Student: How does a binder cover a site where exposed leucines and aromatic rings lie among charged arginines? The target is a bacterial acyltransferase, or possibly one domain of it.

Target sequence: MSVTHENTFFGLPEIWSLPAPPPGFDRIGKDVRIADTVTLYRRGEDWPGRGIILGDGVVLFDRVRLVVGDFALNQQANLVLGNRVWVNTNVYLSGEGGLLIEDGVLIGPGAKILSAGHGIDGLPENIIDHALTYGTTRICQGAWIGAGAGVLEGVTVGKGAVVGAGAVVTRNIPPFAIAVGNPARFLRWRKGFNACNSSGVAGRLRKWLQHVLRCL

Starting minibinder: SDADDFAERLADEYYALADATDDPIMREAYDLRAELILQVNAAEDNAEELYNFFMEVIEEEAAEASGKQRRRIEEQRDFLRSFYERYEELRR

Modelled complex:
């Protein structure tokens, strides 16, 4: 007797036919696949419009860990994945300070995307005794986070940007940029994606620059 | 090239200034300077067109802003103009 593998994707079953989301997920779209080894840290009452939220076609591979902490203690906690986001094996995602991962993002194996940290300046001497710091992190549509890359709290990775393997992103990355290294730095544009070659890219670059200027 | 080296070194200096300040507004301003330098340099033959595009956006935002924010935006304009004058000189 042969074993059928209908409705699996890399050995991951589809879960959109379940009567309710798996425990700990607040909303799951259609065609979502979640490995049995995925773990969550999520407590407290749901607030309308936040939680651990997965769009359509999301894939969470083996040993992915999702952390939002306790919603009763932290109003900023939220972890939202848009449509067709693929999160490869052993990725750590922190929504403790808010994490938004937009449509079509690829996250390479072993990446760590943070939205919280610890204060490090002044007393007390032990960092464990400092308050947590939170910063909403955004991975914009179609970006690719390379294997083993780190993204620190409060960072925006722009639309279609590429973060090189092993890079540590401490600053915002412009749309369609390739950034590498620790700390990550702009290397070059993706070929075919600069303002001079496309009105769509020019429009996105304008919006990015306008946003930054309005924060001054 | 000399222009590439100038751009990369100057961007590194602005990132260092951003790391050294405790003022989040000044940090953002220094980060923006570094980002604009690197983007213009990476545009190669299209550097002038990209510079003009950035200058247009900065001028529009300065015109819509007021007070301290306007002055901070105008400082970015002045910076970018000064950078590009030196950068273009070195490309020749």
């Amino acid at each position: 007797m042969s074993v059928t593998h209908e409705n699996t994707f890399f050995g991951l079953p589809e879960i959109w036919s379940l009567p309710a989301p798996p425990p700990g997920f607040d909303r799951i779209g259609k065609d979502v696949r979640i490995a049995d080894t995925v773990t969550l840290y999520r407590r407290g009452e749901d607030w309308p419009g936040r939680g651990i939220i997965l769009g359509d076609g999301v894939v969470l591979f083996d040993r992915v860990r999702l952390v939002v902490g306790d919603f009763a203690l932290n109003q900023q906690a939220n972890l939202v994945l848009g449509n067709r986001v693929w999160v490869n094996t052993n990725v750590y995602l922190s929504g403790e300070g808010g994490l938004l991962i937009e449509d079509g993002v690829l996250i390479g194996p072993g990446a760590k995307i943070l939205s919280a940290g610890h204060g490090i300046d002044g007393l007390p001497e032990n960092i464990i005794d400092h308050a947590l710091t939170y910063g909403t992190t955004r991975i914009c549509q179609g970006a690719w986070i390379g294997a083993g890359a780190g993204v620190l709290e409060g960072v925006t990775v722009g639309k279609g940007a590429v973060v090189g393997a092993g890079a540590v992103v401490t600053r915002n990355i412009p749309p369609f940029a390739i950034a590498v290294g620790n700390p990550a730095r702009f290397l070059r544009w993706r070929k075919g994606f600069n303002a001079c070659n496309s009105s769509g890219v020019a429009g996105r670059l304008r919006k990015w620059l306008q946003h930054v200027l309005r924060c001054l | 090239s000399d222009a590439d080296d100038f751009a990369e070194r100057l961007a590194d200096e602005y990132y260092a200034l951003a790391d050294a300040t405790d003022d989040p507004i000044m940090r953002e301003a220094y980060d923006l300077r570094a980002e604009l330098i690197l983007q213009v340099n990476a545009a190669e033959d299209n550097a002038e067109e990209l510079y003009n595009f950035f200058m247009e956006v900065i001028e529009e935002e300065a015109a819509e802003a007021s007070g301290k924010q306007r002055r901070r935006i105008e400082e970015q304009r002045d910076f970018l103009r000064s950078f590009y004058e030196r950068y273009e000189e070195l490309r020749r």

Tutor: It has to bury oily surface without leaving those charges stranded. All structures and binding effects here come from computation, not measurement. The helical binder has 92 residues, and every residue we discuss with a higher number is the target's. Each mutant is built on the best design so far, the incumbent, and compared with it.

Student: I58, in the binder's third helix, rests against target L213. Can I58L be regarded as beneficial for engaging the target?

Tutor: No, it is predicted to be inconsequential here. Leucine also meets L213, plausibly an even trade between similar side chains. The starting design stays.

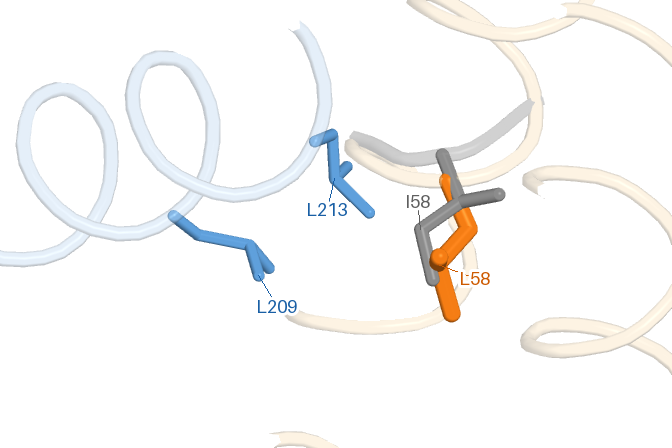
I58L beside target L209 and L213, with the old side chain gray, the new one orange and target residues blue. Each close-up shows one of several predicted models, with close polar atoms joined by dashes; the text follows the consensus of the predictions, so the two can differ.

Student: L38, in helix 2, touches target F186. Tell me if L38A compromises binding.

Tutor: No, predicted binding is intact. Alanine still reaches F186, so the extra bulk seems dispensable. Without a gain, the mutation is not kept.

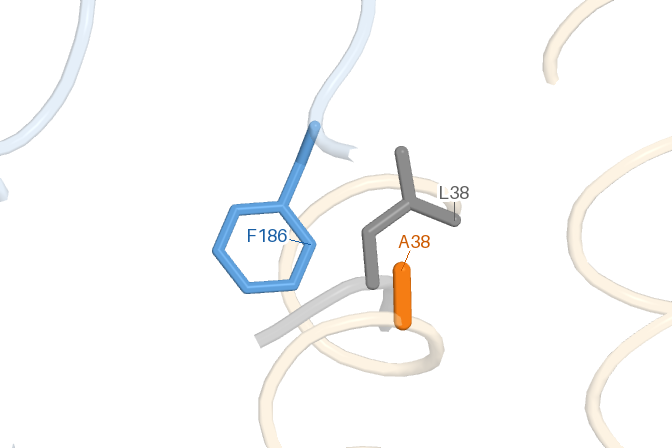
L38A beside target F186.

Student: In helix 2, E28 contacts V212 and L216, while Q39 lies against P174, F186, W189 and W208. Is the interaction likely to be reinforced by E28Q/Q39M?

Tutor: Yes, it is predicted to be reinforced, and this becomes the incumbent. Q28 only grazes C215 and L216. M39 keeps all four neighbours and adds a backbone hydrogen bond with W189, while binder E35 gains a salt bridge to R171. Methionine plausibly suits that aromatic cluster better than a polar amide, but neither mutation can be credited alone.

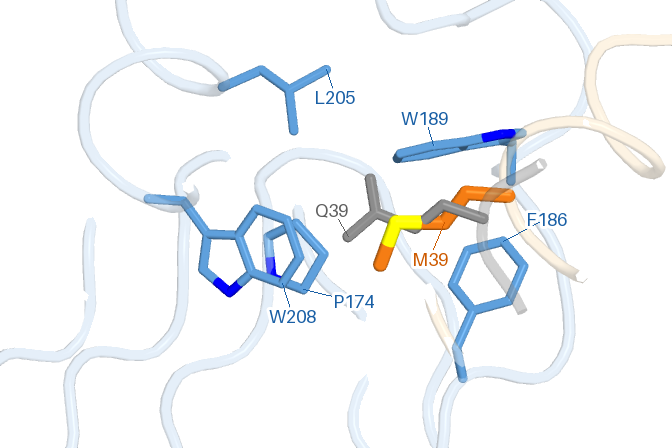
Q39M among target P174, F186, W189, L205 and W208.

Student: F54, in helix 3, presses on L205 and L209. Briefly: F54L and binding?

Tutor: Impairs it, in the prediction, so F54 stays. Leucine scarcely reaches either partner, which suggests the ring is needed to span the gap.

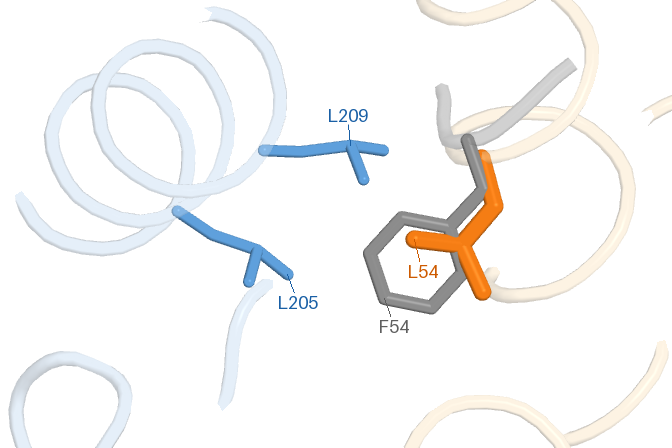
F54L beside target L205 and L209.

Student: E13, in helix 1, has no steady target contact. Is E13T likely to strengthen binding?

Tutor: No, it is expected to weaken it, and is dropped. Threonine makes no lasting contact either, and the bridge from E35 to R171 disappears. Its lower helix propensity may matter, but no direct contact explains the result.

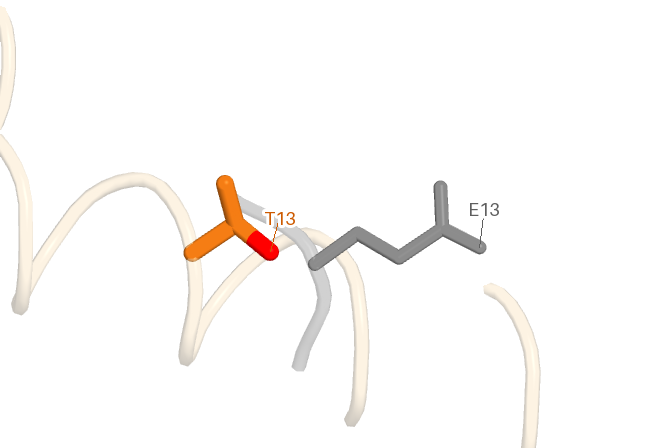
E13T, with no target residue close enough to draw.

Student: I25, in helix 2, touches L216, and F53, in helix 3, covers A202, L205 and R206. Can I25V/F53W be regarded as beneficial?

Tutor: No, it is modelled as detrimental, and the incumbent stands. Both positions keep their partners and W53 adds A195, but binder F54 loses L205, and binder R27 comes near the like-charged R171. The larger ring may disturb neighbouring packing, though either mutation could be responsible.

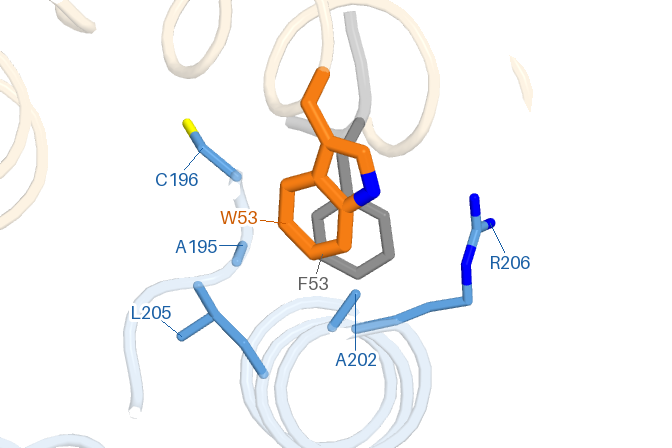
F53W among target A195, C196, A202, L205 and R206.

Student: I58 still touches L213. With E28Q/Q39M in place, is the interaction likely to be reinforced by I58L?

Tutor: Yes, the predictions now have it reinforced, and I58L is carried forward. Leucine meets the same L213, so the contacts don't explain the gain. Since this mutation is neutral in the starting design, its value apparently depends on the surrounding sequence.

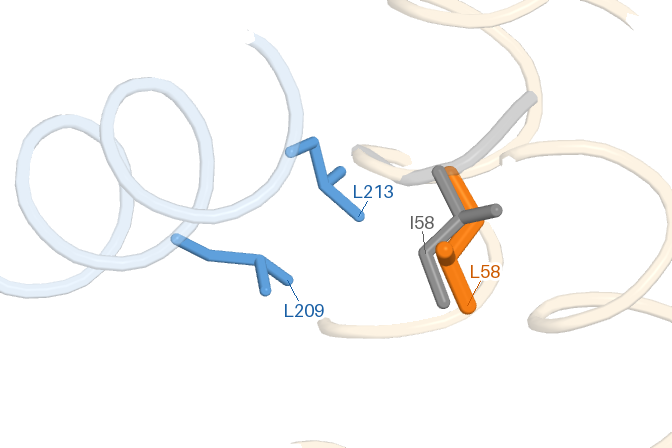
I58L beside target L209 and L213.

Student: In helix 2, I25 leans on L216, and Q28 brushes R171, C215 and L216. Briefly: I25M/Q28R and binding?

Tutor: Impairs it, as computed, so neither is kept. M25 retains L216. R28 lies against V212, L216 and R171, bringing two positive charges together. Repulsion is a reasonable suspect, although the methionine's effect is not separated out.

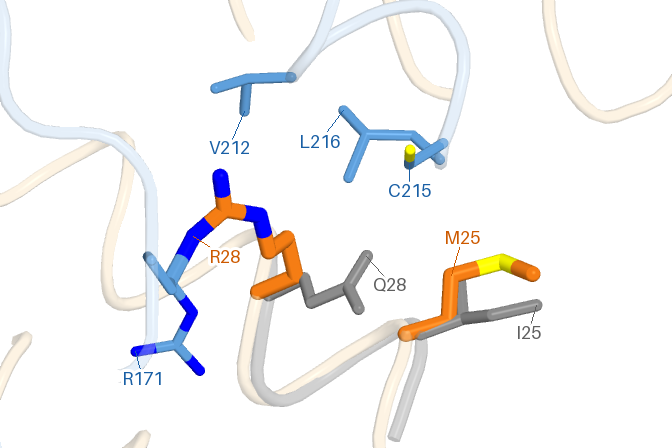
I25M/Q28R near target R171, V212, C215 and L216.

Student: E8, in helix 1, has no regular partner on the target. Is E8N likely to strengthen binding?

Tutor: No, weaker binding is predicted, and E8 stays. Asparagine has no partner either, so contacts offer no explanation. It is a poorer helix former, which might unsettle the binder.

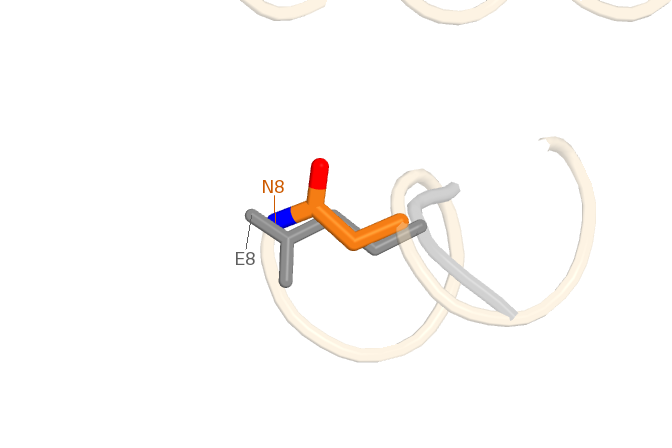
E8N, with no target residue near enough to show.

Student: In the current incumbent, E35 of helix 2 only skims W208. Tell me if E35D compromises binding.

Tutor: It doesn't; it strengthens modelled binding and joins the incumbent. D35 forms a salt bridge with R171, which glutamate makes only in some of the models. The shorter side chain probably positions the same charge better.

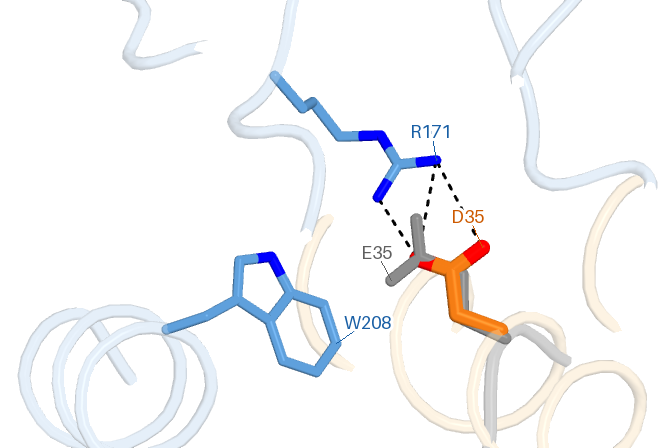
E35D beside target R171 and W208.

Student: V57, in helix 3, sits against R206 and L209. Can V57E be regarded as beneficial?

Tutor: No, the computed effect is inconsequential, so V57 remains. Glutamate keeps both contacts and pairs with R206, but binder E56 and E60 lose their own bridges to it. The new pairing seems merely to replace the old ones.

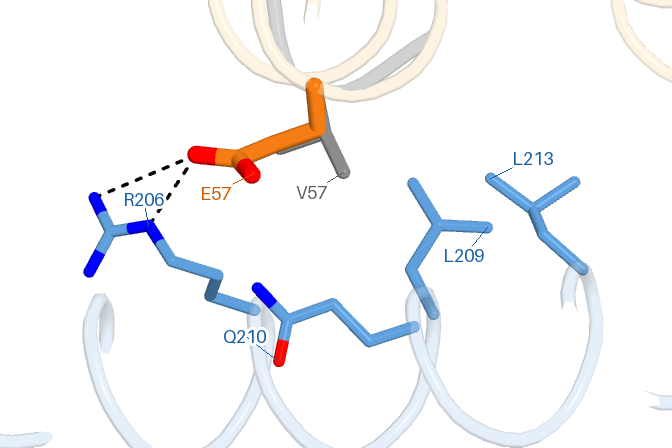
V57E among target R206, L209, Q210 and L213.

Student: L50, also in helix 3, contacts W189 and C196. Tell me if L50F compromises binding.

Tutor: No, binding is expected to stay intact, and the incumbent is unchanged. Phenylalanine additionally reaches N194, A195 and L205, and nearby binder residues gain hydrogen bonds to the target's loop. Why that broader contact brings no gain is unclear.

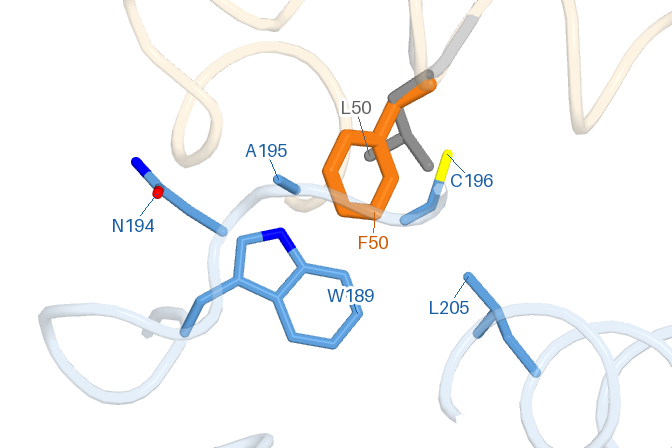
L50F among target W189, N194, A195, C196 and L205.

Student: L38 in helix 2 meets F186, and L58 in helix 3 meets L213. Is the interaction likely to be reinforced by L38I/L58W?

Tutor: No, it is predicted to be severely undermined, and the mutant is discarded. Both new residues keep those partners, but binder L32 loses L209, and D19 and D31 lose salt bridges to R185. Bulky tryptophan may shift the helices. Position 38 tolerates alanine, yet that does not clear the branched isoleucine of blame.

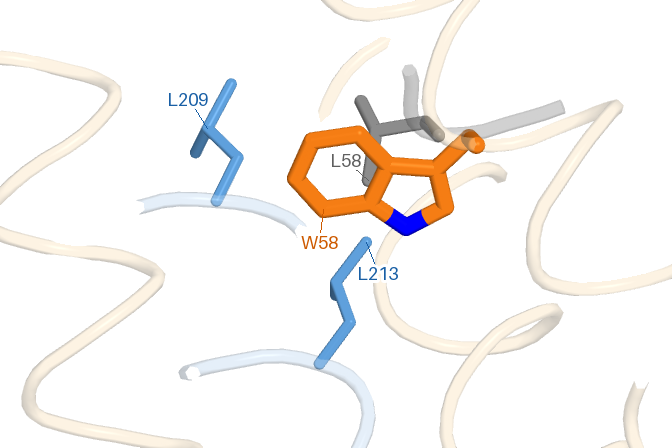
L58W beside target L209 and L213.

Student: Y15, in helix 1, rests on R185, while F53, in helix 3, covers C196, A202, L205 and R206. Briefly: Y15R/F53D and binding?

Tutor: Impairs it greatly, in the model, so both aromatics stay. R15 hardly reaches T156, D53 only grazes A195 and R206, and binder D31 loses its bridge to R171. Giving up ring packing at two places probably explains the drop, but their shares are unknown.

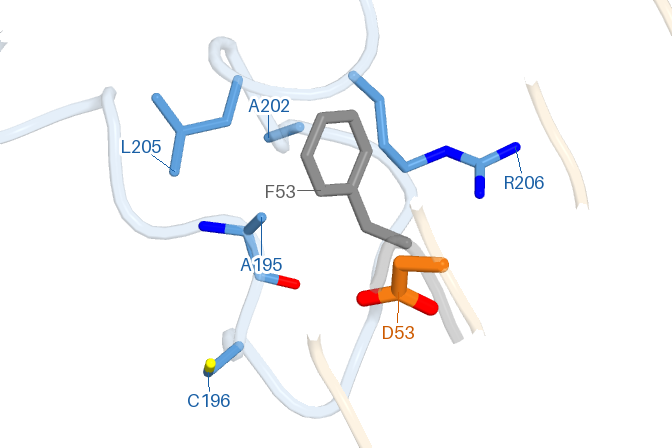
F53D among target A195, C196, A202, L205 and R206.

Student: M39, in helix 2, nestles among P174, F186, W189 and W208. Is M39D likely to strengthen binding?

Tutor: No, it is predicted to weaken it sharply, and M39 is retained. No reliable bound arrangement emerges, so new contacts cannot be assigned. A short, charged side chain would presumably fill this aromatic pocket poorly and be costly to bury.

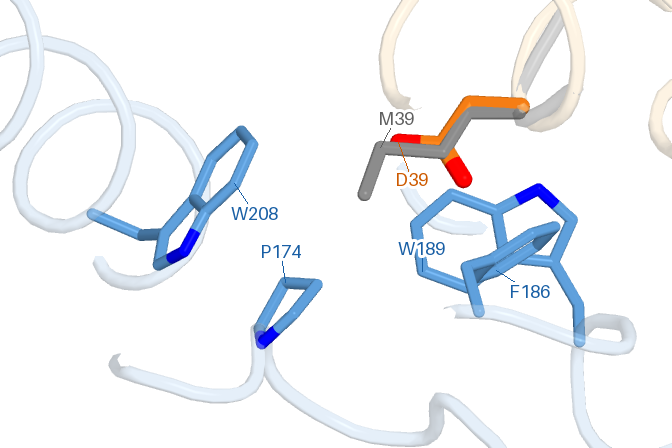
M39D laid onto the earlier design's pose, with target P174, F186, W189 and W208.

Student: E60, in helix 3, forms a salt bridge with R206. Can E60M be regarded as beneficial?

Tutor: No, it is inconsequential in the predictions and is not adopted. Methionine finds no steady partner. The bridge seems expendable, perhaps because binder E56 also pairs with R206.

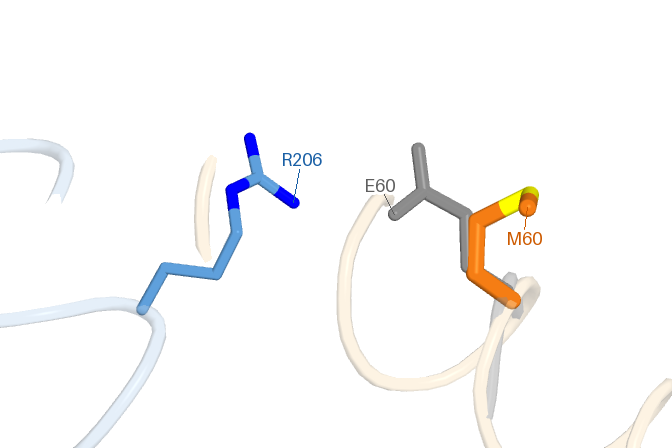
E60M near target R206.

Student: Which design comes out best overall?

Tutor: The one carrying E28Q/E35D/Q39M/I58L. It is predicted to bind far better than the start, with a confidently modelled interface.

Final sequence: SDADDFAERLADEYYALADATDDPIMRQAYDLRADLILMVNAAEDNAEELYNFFMEVLEEEAAEASGKQRRRIEEQRDFLRSFYERYEELRR

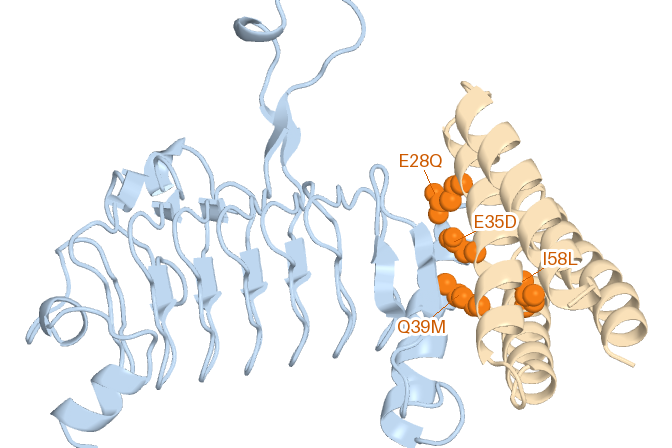
The final complex, target pale blue and binder pale orange, with side chains that differ from the start as orange spheres.

Student: What does this target want from a binder, then?

Tutor: The predictions favor a nonpolar centre with side chains of fitting size. That means methionine at binder position 39 against P174, F186, W189 and W208, phenylalanines at 53 and 54 over the target helix bearing L205 and L209, and leucine at 58 against L213. Around that centre they favor acidic residues facing the target's arginines, especially aspartate at 35 for R171. Another acid near R206 adds nothing, and positions 38, 50, 57 and 60 each tolerate a substitution.

They disfavor aspartate at 39, a smaller residue at 54, and poorer helix formers at 8 and 13, even though those two make no steady target contact. Less certainly, since the evidence comes from paired mutations, they also argue against tryptophan at 53 or 58, charges in place of the rings at 15 and 53, and arginine at 28 beside the target's R171.